Client: One phenylalanine stands out on this target: it sits on a strand and meets binder residues from both ends of the chain. The target is a DUF1659 domain-containing protein from Allobacillus, and the binder is a 91-residue miniprotein. I want to learn what improves the fit.

Target: MASELKLDTQLQLLFETGIDQEGEVIIKRKNFNQVNTEADATALYTVANSLANLQAHPLHQIVRNNSYNIQN
Starting binder: DDEDDFDFEIPDGNINLVIILLIYFIYYNMGGSGKIARLMNKIYRKAKKKKKVSKKEVKKLIKLLKKEGADDNIIKLLKKIADKIEDDDDD

Consultant: That residue is the target's Phe32. In the starting model, the binder's Phe25, Asp71, Asn73, Ile74 and Leu77 all pack on it. Nearby, the target offers a greasy helix face (Ala43, Val47, Leu51, Leu54) and a basic strand edge (Arg29, Lys30). Both the structures and the effects we discuss are computer predictions, judged at the binding interface; nothing here is measured.

Client: Start with the binder's first loop. Step one makes two mutations, Glu3 to Gly and Phe8 to Tyr. Glu3 only grazes the target's Arg29 and Asn31, while Phe8 packs on its Leu13, Phe15, Lys30, Leu51 and Gln55. What happens?

Consultant: The modelled interaction gets weaker, so the start remains the running best. The binder no longer has a dependable predicted placement, so new contacts can't be read. Tyrosine's added polar group may sit poorly among greasy neighbours, though the glycine could also contribute.

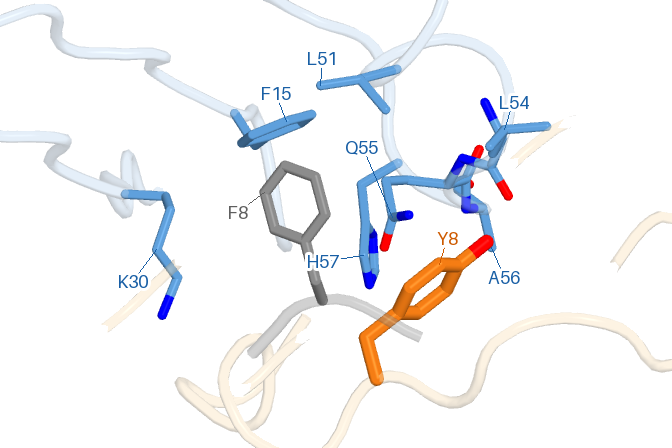
Phe8 to Tyr laid onto the earlier pose, with the old side chain gray, the new one orange and target residues, including Phe15, Leu51 and Gln55, blue. The close-ups each come from a single predicted structure, whose polar contacts are dashed; the text follows the consensus of the predictions, so the two can differ.

Client: Step two pairs Glu9 to Ala with Asp71 to Tyr. Glu9's backbone hydrogen-bonds to the target's Gln55. Asp71 packs on the target's Phe32 and Asn33, and its side chain hydrogen-bonds to Asn33, including the backbone there. Does tyrosine do better?

Consultant: No, the modelled interaction weakens, and neither mutation is kept. Again the prediction settles on no reliable arrangement. Losing the small, charged aspartate that bonded to Asn33 is a plausible cause, but the two changes aren't separated.

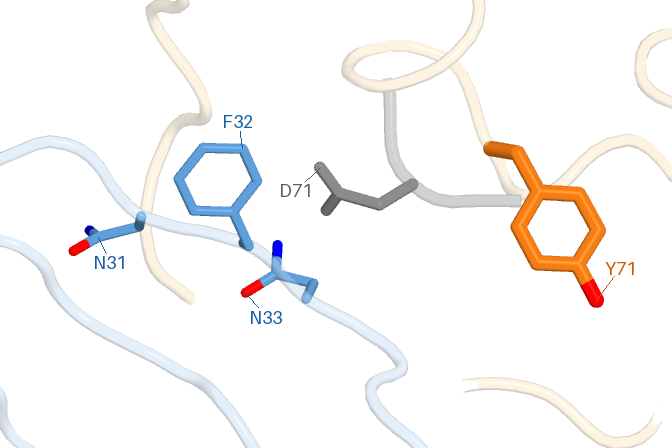
Asp71 to Tyr, shown beside the target's Asn31, Phe32 and Asn33.

Client: Step three changes the last helix: Asn73 to Gly and Leu77 to Met. Asn73 packs on the target's Lys30 and Phe32, and its side chain hydrogen-bonds to the backbone of Asn31. Leu77 packs on Phe32.

Consultant: The result is a weaker modelled interaction, and the running best stands. The placement is too uncertain to list contacts. Glycine has no side chain to replace asparagine's hydrogen bond, which may matter, though the methionine came along too.

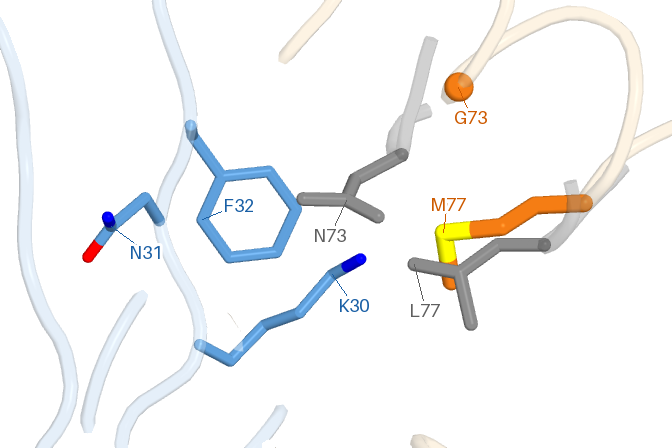
Asn73 to Gly and Leu77 to Met, near the target's Lys30, Asn31 and Phe32.

Client: In step four, Asp5 becomes Pro and Leu21 becomes Ser. Asp5 packs on the target's Lys28 and bonds to the backbone of Arg29 through both its own backbone and its side chain. Leu21, on the first helix, packs on Ser50 and Leu54.

Consultant: Here too the modelled interaction gets weaker, and both mutations are dropped. With no trustworthy pose, the reason must come from chemistry: proline lacks the acidic side chain that bonded to Arg29's backbone, and serine is smaller and more polar than leucine. Either could hurt.

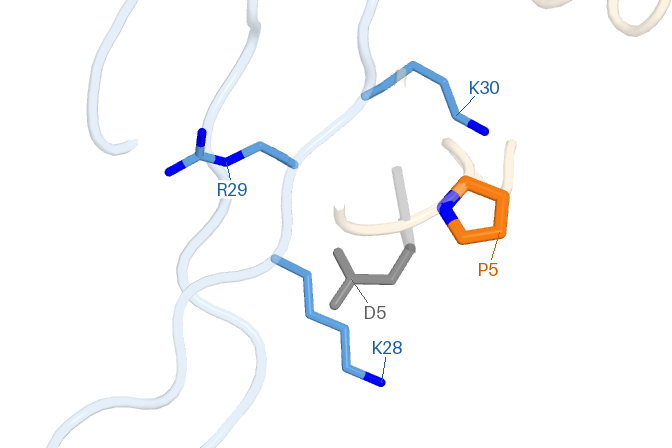
Asp5 to Pro laid onto the earlier pose, with the target's Lys28, Arg29 and Lys30.

Client: Step five moves to the end of the first helix, with Tyr28 to Leu and Asn29 to Met. Tyr28 packs on the target's Ala43 and Val47; Asn29 packs on Val35 and shares a backbone-to-backbone hydrogen bond with Asn36.

Consultant: The modelled interaction gets stronger, and both mutations join the running best. Leu28 now packs on the target's Ala43 and Leu44. Met29 keeps Val35 and the Asn36 bond while adding Phe32, and the binder's Tyr24 gains Val47. Less polar side chains probably suit this greasy patch, but the pair can't be split.

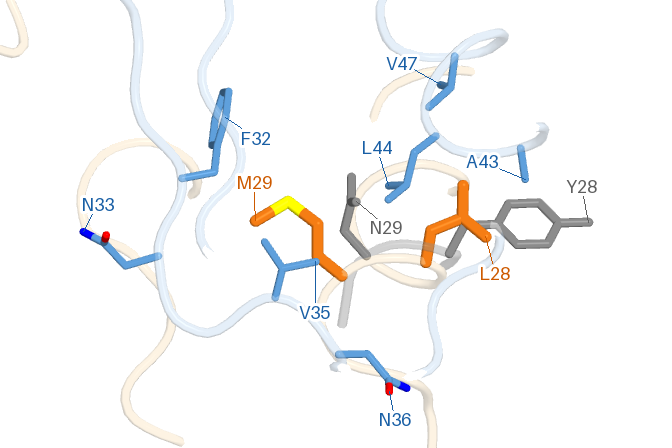
Tyr28 to Leu and Asn29 to Met, among target residues including Phe32, Val35, Ala43 and Leu44.

Client: Step six tries Leu28 to Arg with Gly69 to Ser. Leu28 has the Ala43 and Leu44 contacts you just described, and Gly69 merely skims the target's Gln34. Could a long, charged side chain reach further?

Consultant: It reaches, but the modelled interaction weakens and Leu28 stays. Arg28 makes only slight contact with the target's Asn36, Ala39 and Ala43. Elsewhere, Glu9 loses its bond to Gln55 and Met29 loses Phe32. A charge is likely a poor match for alanine and leucine; Ser69 changes nothing visible.

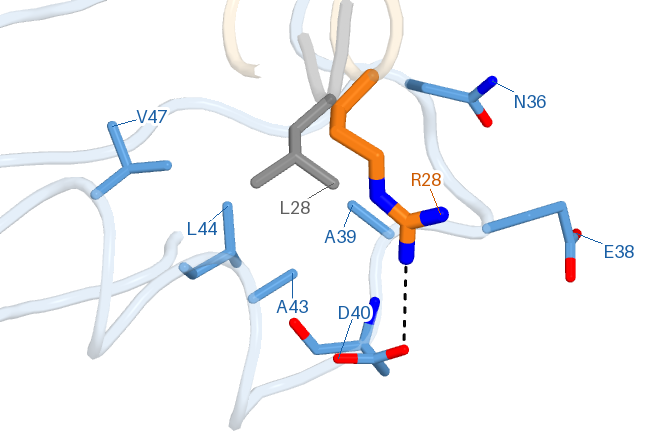
Leu28 to Arg, near target residues including Asn36, Ala39 and Ala43.

Client: Step seven makes four mutations: Leu21 to Phe, Phe25 to Trp, Leu28 to Ala and Gly69 to Ala. Leu21 now packs on the target's Ser50 and Leu51; Phe25 on Leu11, Phe32, Val47 and Leu51; Leu28 on Ala43 and Leu44. Gly69 is still marginal.

Consultant: Together they make the modelled interaction weaker, and none is kept. Phe21 packs on Ser50 and Leu54, and Trp25 keeps its contacts except Leu11, which Met29 picks up. Ala28 has only faint contacts with Ala39, Ala43 and Val47, and the binder's Lys76 comes near the target's like-charged Lys30. Alanine's small size may leave the patch underfilled.

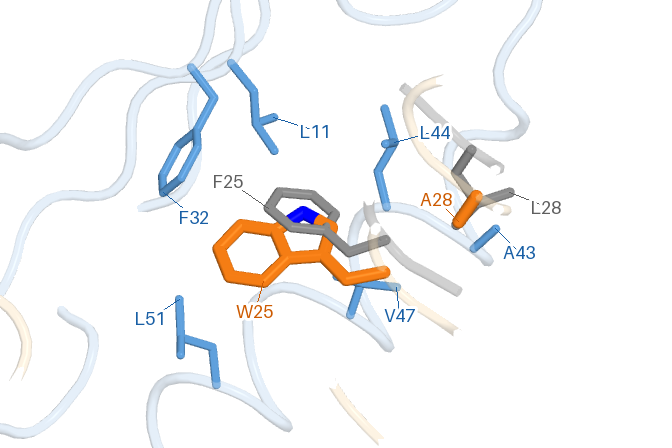
Phe25 to Trp and Leu28 to Ala, with target residues including Leu11, Phe32, Ala43 and Val47.

Client: Step eight has Asp2 to Glu, Leu21 to Val, Asp71 to Asn and Leu77 to Glu. Asp2 hydrogen-bonds to the target's Gln12, and its backbone bonds to Asn31. Leu21 packs on Ser50 and Leu51, Asp71 holds Phe32 and Asn33, and Leu77 packs on Phe32.

Consultant: This set makes the modelled interaction much weaker, so the running best is unchanged. No confident arrangement emerges. One suspect is Glu77, which puts a charge where a greasy leucine met Phe32, but four simultaneous changes leave that unproven.

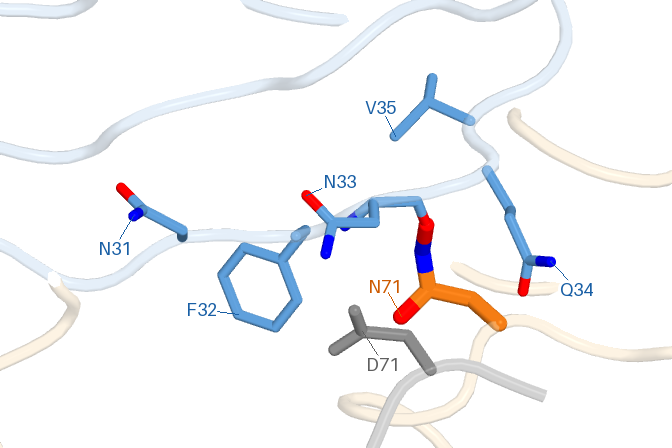
Asp71 to Asn, near target residues including Phe32, Asn33 and Gln34.

Client: Step nine combines Asp2 to Arg, Asp7 to Lys, Pro11 to Ala and Phe25 to Leu. Asp2 and Phe25 have the contacts already given, Asp7 just brushes Gln55, and Pro11 packs on the target's Leu54.

Consultant: The modelled interaction comes out weaker, and all four are set aside. Arg2 keeps the backbone bond to Asn31 but loses Gln12. Lys7 lies only lightly against His57, Ala11 forms a backbone-to-backbone bond with Leu54, and Leu25 keeps Val47 and Leu51 alone. Backbone bonds from Phe6 to the target's Lys30 and from Glu9 to Gln55 also vanish. Swapping acids for bases near a basic strand may be part of the cost.

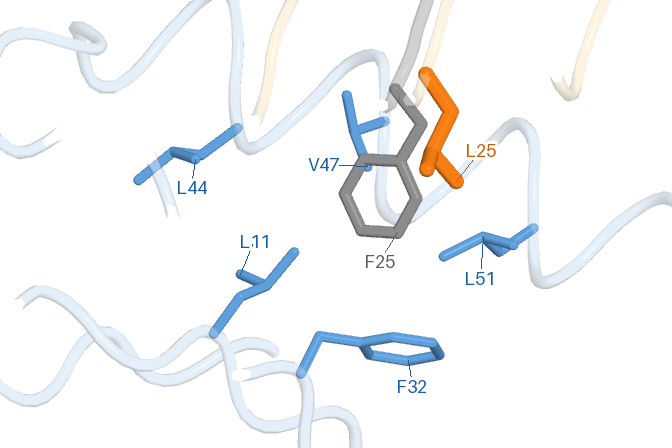
Phe25 to Leu, with target residues including Leu11, Phe32, Val47 and Leu51.

Client: In step ten, Asn14 becomes Val, Leu21 becomes Ile, Phe25 becomes Asn and Leu28 becomes Tyr. Asn14 has no steady contact. The other three still pack on the target's helix, and Phe25 also reaches Leu11 and Phe32.

Consultant: That is another weaker modelled interaction, with nothing carried forward. Asn25 gains a hydrogen bond to the target's Ser50 and still packs on Val47 and Leu51, but loses Leu11 and Phe32. Ile21 keeps only Ser50; Tyr28 packs on Ala43 and Val47. Tyr24 trades Val47 for Thr46, while Met29 adds Val47. A polar asparagine is probably a poor substitute for phenylalanine here.

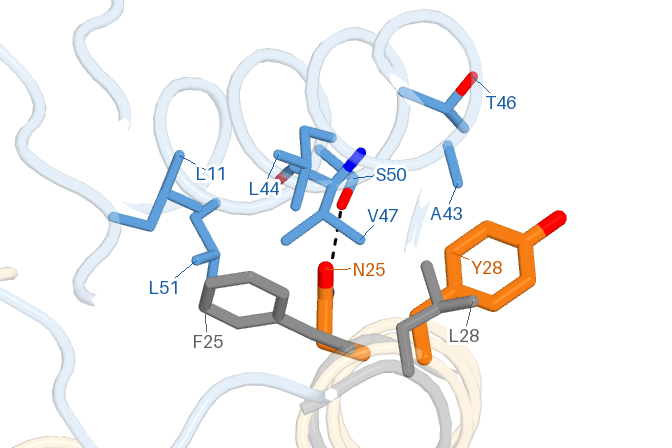
Phe25 to Asn and Leu28 to Tyr, among target residues including Leu11, Ala43, Val47 and Ser50.

Client: Step eleven contains Asp4 to Asn, Phe8 to Ile, Glu9 to Val and Leu28 to Ile. Asp4 packs on and forms a salt bridge with the target's Lys30, and its side chain bonds to Asn31's backbone. Phe8 packs on Leu51 and Gln55, Glu9's backbone bonds to Gln55, and Leu28 packs on Ala43 and Leu44.

Consultant: The modelled interaction again weakens, and these mutations are rejected. Asn4 offers only a backbone bond to Lys30, Ile8 just nudges Leu54, and Val9 pairs backbone-to-backbone with Leu54. Ile28 packs on Ala43 and Val47, while Phe25 loses Leu11. Neutral asparagine cannot form aspartate's salt bridge, one likely loss among several.

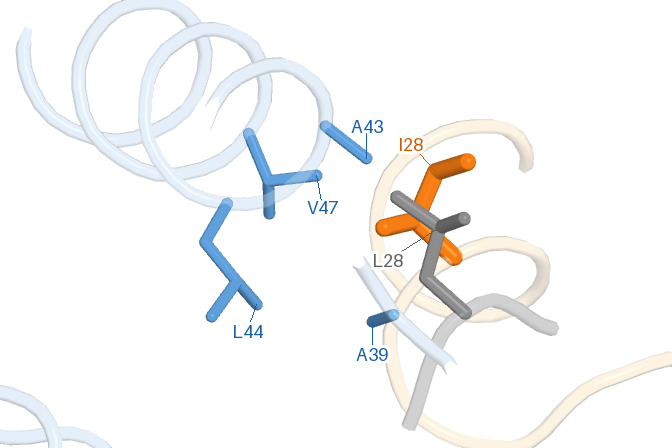
Leu28 to Ile, near the target's Ala39, Ala43, Leu44 and Val47.

Client: Step twelve is Leu28 to Tyr plus Asn73 to Asp. Leu28 still packs on Ala43 and Leu44, and Asn73 on Lys30 and Phe32, with its side chain bonded to Asn31's backbone. Might a new acid near Lys30 help?

Consultant: It doesn't: the modelled interaction gets much weaker, and the running best remains. The placement becomes unreliable, and the contacts don't explain why. Opposite charges alone would have suggested something kinder.

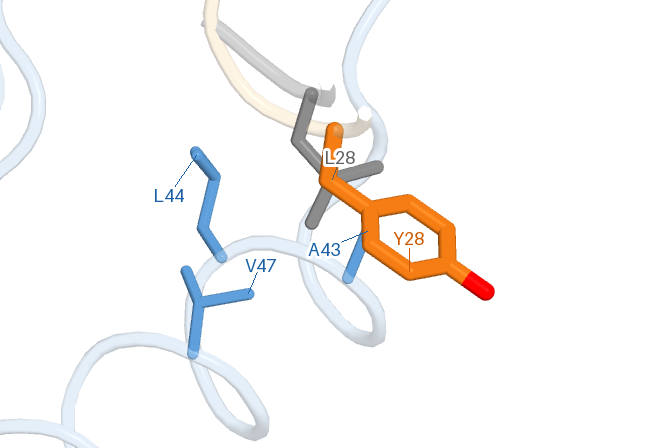
Leu28 to Tyr, beside the target's Ala43, Leu44 and Val47.

Client: Step thirteen takes Asp4 to Asn and Asp71 to Leu. Asp4 has its salt bridge to Lys30 and bond to Asn31; Asp71 has its Phe32 packing and Asn33 bonds.

Consultant: The modelled interaction is weaker, and both aspartates stay. Asn4 now makes a backbone-to-backbone bond with the target's Arg29, and Leu71 has no steady contact. Asp5 picks up a salt bridge with Lys30, evidently without making up the difference. Losing two acidic side chains with polar partners is the likely problem.

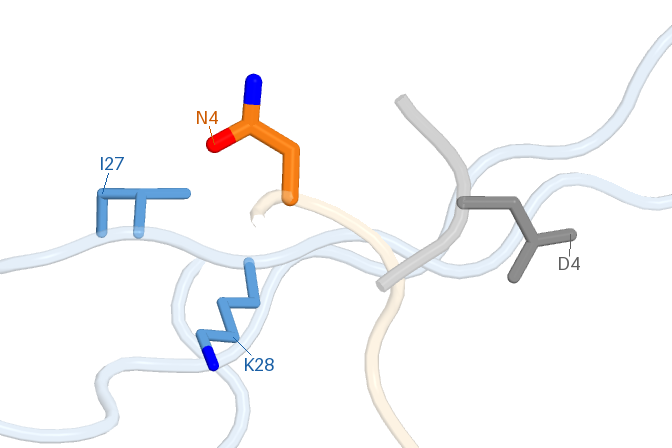
Asp4 to Asn, with the old binder laid onto the new pose and the target's Ile27 and Lys28 drawn.

Client: Step fourteen pairs Glu3 to Asp with Leu28 to Tyr. Glu3 grazes Arg29 and Asn31, and Leu28 packs on Ala43 and Leu44.

Consultant: This pair, too, gives a weaker modelled interaction and is not adopted. Asp3 has no steady contact. Tyr28 packs on Ala43 and Val47, but Glu9 loses its bond to Gln55 and Phe25 loses Leu11. Tyrosine's polar group may again be less welcome than plain leucine.

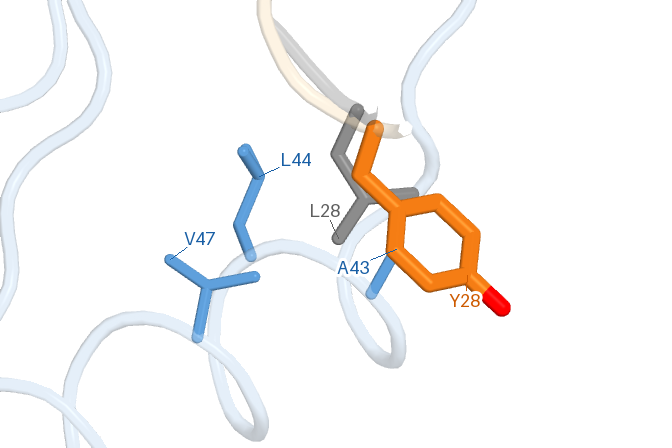
Leu28 to Tyr in this pairing, with the target's Ala43, Leu44 and Val47.

Client: Step fifteen is Phe6 to Tyr and Met30 to Lys. Phe6 packs on the target's Phe15, Thr17, Lys28, Arg29, Gln55 and His57, with backbone bonds to Arg29 and Lys30. Met30 barely meets Asn36.

Consultant: The modelled interaction gets much stronger, and both mutations enter the running best. Tyr6 keeps every Phe6 contact and adds hydrogen bonds to Gln55 and His57. The binder's Lys30 forms a salt bridge with the target's Asp8, bonds through its side chain to Leu7's backbone, and packs on and backbone-bonds with Gln34. Glu3 and Leu28 gain backbone bonds to Asn31 and Asn36, while Met29 loses Phe32 and its Asn36 bond. New polar and charged partners probably explain the gain, though not each mutation's share.

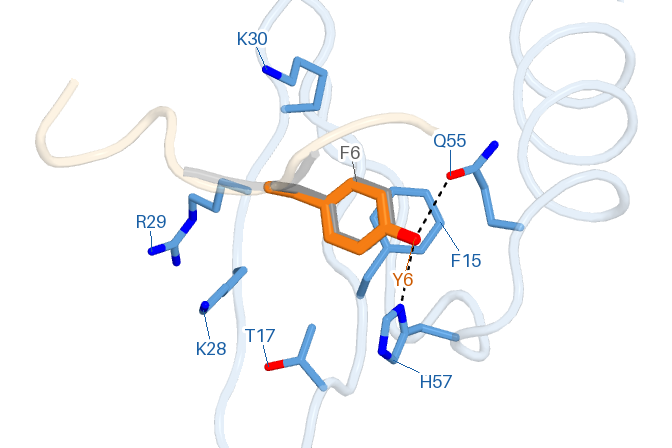
Phe6 to Tyr, among target residues including Phe15, Arg29, Gln55 and His57.

Client: Step sixteen tests Asp4 to Glu and Phe25 to Met. Asp4 packs on Lys30 and Asn31, with its salt bridge and side-chain bond intact. Phe25 still packs on Leu11, Phe32, Val47 and Leu51.

Consultant: The modelled interaction weakens, and neither change is kept. Glu4 only skirts Arg29 and Asn31, without the salt bridge, and Met25 loses Leu51. Met29 gains Phe32 and Gln34. Glutamate has the same charge as aspartate but is longer, so size may matter at position 4.

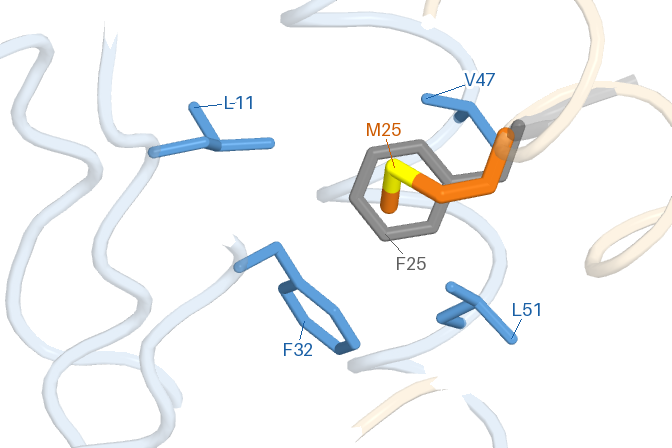
Phe25 to Met, with the target's Leu11, Phe32, Val47 and Leu51.

Client: Step seventeen makes four mutations: Glu9 to Val, Val18 to Leu, Leu21 to Ala and Tyr27 to Arg. Glu9's backbone bonds to Gln55, Val18 packs on Leu54, Leu21 packs on Ser50 and Leu51, and Tyr27 has no steady contact.

Consultant: The modelled interaction gets stronger, and all four are carried forward. Each position keeps its earlier contacts, and Arg27 still has none. Leu17 gains Leu54, and Phe8 gains Phe32 but gives up Leu13 and Leu51; Tyr6 loses its bond to Gln55. Leucine's extra bulk against Leu54 might help, but the contacts don't fully account for the gain.

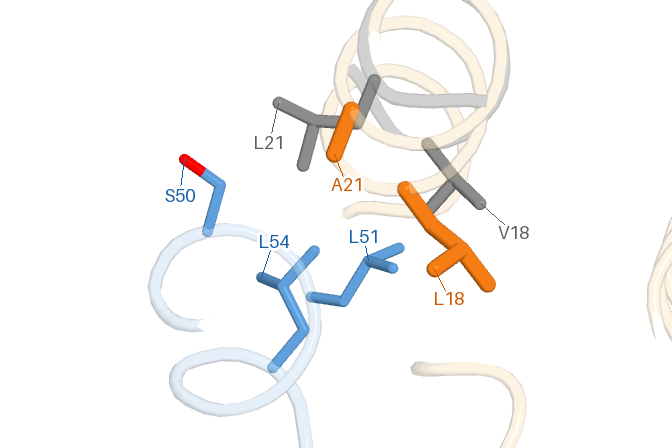
Val18 to Leu and Leu21 to Ala, near the target's Ser50, Leu51 and Leu54.

Client: Step eighteen changes Ile10 to Val and Phe25 to Leu. Ile10 has no steady contact, and Phe25 keeps its four greasy partners.

Consultant: The modelled interaction is essentially unchanged, so the running best isn't replaced. Leu25 retains Phe32 and Val47 but loses Leu11 and Leu51, and Phe8 regains Leu51. That regained packing may offset part of the loss from a smaller side chain.

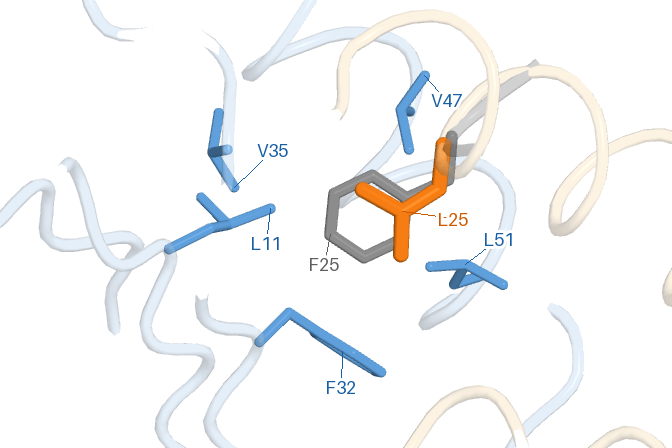
Phe25 to Leu in this pairing, with target residues including Leu11, Phe32, Val47 and Leu51.

Client: Step nineteen has Asp7 to Ser, Phe8 to Ser, Phe25 to Val and Ile74 to Trp. Asp7 brushes Gln55; Phe8 packs on Phe15, Lys30, Phe32 and Gln55; Phe25 is as before; Ile74 packs on Phe32.

Consultant: The modelled interaction gets much weaker, and none is kept. The binder shifts on the target. Trp74 packs on Phe32 and Val35 and bonds to Asn33's backbone, Tyr24 gains Thr46 and Val47, and Asp71 bonds to Asn33. Yet Ser7 and Ser8 have no steady contact, Val25 scarcely meets Leu51, and Asp4 loses Lys30 and Asn31. Two large aromatics replaced by small residues probably outweigh what tryptophan gains.

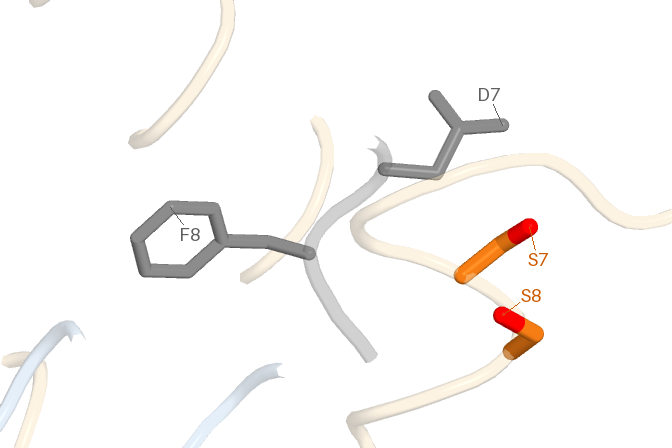
Phe8 to Ser and Asp7 to Ser, with the old binder laid onto the new pose and no target residue close enough to be drawn.

Client: Which design finishes as the best, and what should I take from it?

Consultant: The overall best is the running best from step seventeen, with a modelled interaction much stronger than the start's. It carries Phe6 to Tyr, Glu9 to Val, Val18 to Leu, Leu21 to Ala, Tyr27 to Arg, Tyr28 to Leu, Asn29 to Met and Met30 to Lys.

Final binder: DDEDDYDFVIPDGNINLLIIALIYFIRLMKGGSGKIARLMNKIYRKAKKKKKVSKKEVKKLIKLLKKEGADDNIIKLLKKIADKIEDDDDD

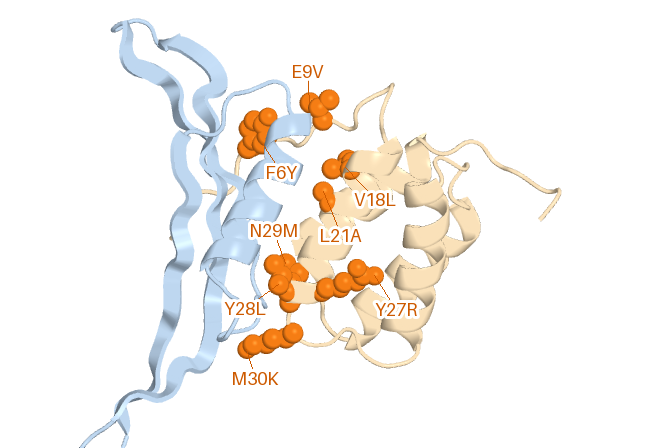
The whole final complex, with the target pale blue, the binder pale orange and the side chains that differ from the start as orange spheres.

Client: So what does this target want from a binder?

Consultant: The predictions favor three kinds of contact. Against the basic strand, keep acids: Asp4 for the target's Lys30, with Asp2 and Asp5 near Arg29. Asparagine or glutamate at position 4 appeared only in weaker sets. Tyr6 suits the mixed surface around Phe15, Gln55 and His57.

Against the greasy surface, use Phe8, Phe25 and Leu28. Tyrosine, isoleucine and serine at 8 all came in weaker sets, as did arginine, alanine, tyrosine and isoleucine at 28. Position 25 is less strict: leucine was in one weaker set and one unchanged pair. Position 21 can be as small as alanine, at least beside Leu18.

At the edges, the binder's Lys30 answers the target's Asp8, while Asp71 and Asn73 supply side-chain hydrogen bonds to the backbones of Asn33 and Asn31. Every replacement tried at 71 or 73 came in a weaker set.

Avoid charge in the greasy patch, loss of the acids facing the basic strand, and shrinking several large side chains at once. Most mutations came in groups, so these are leanings, not proofs, and whether any design really binds is unknown.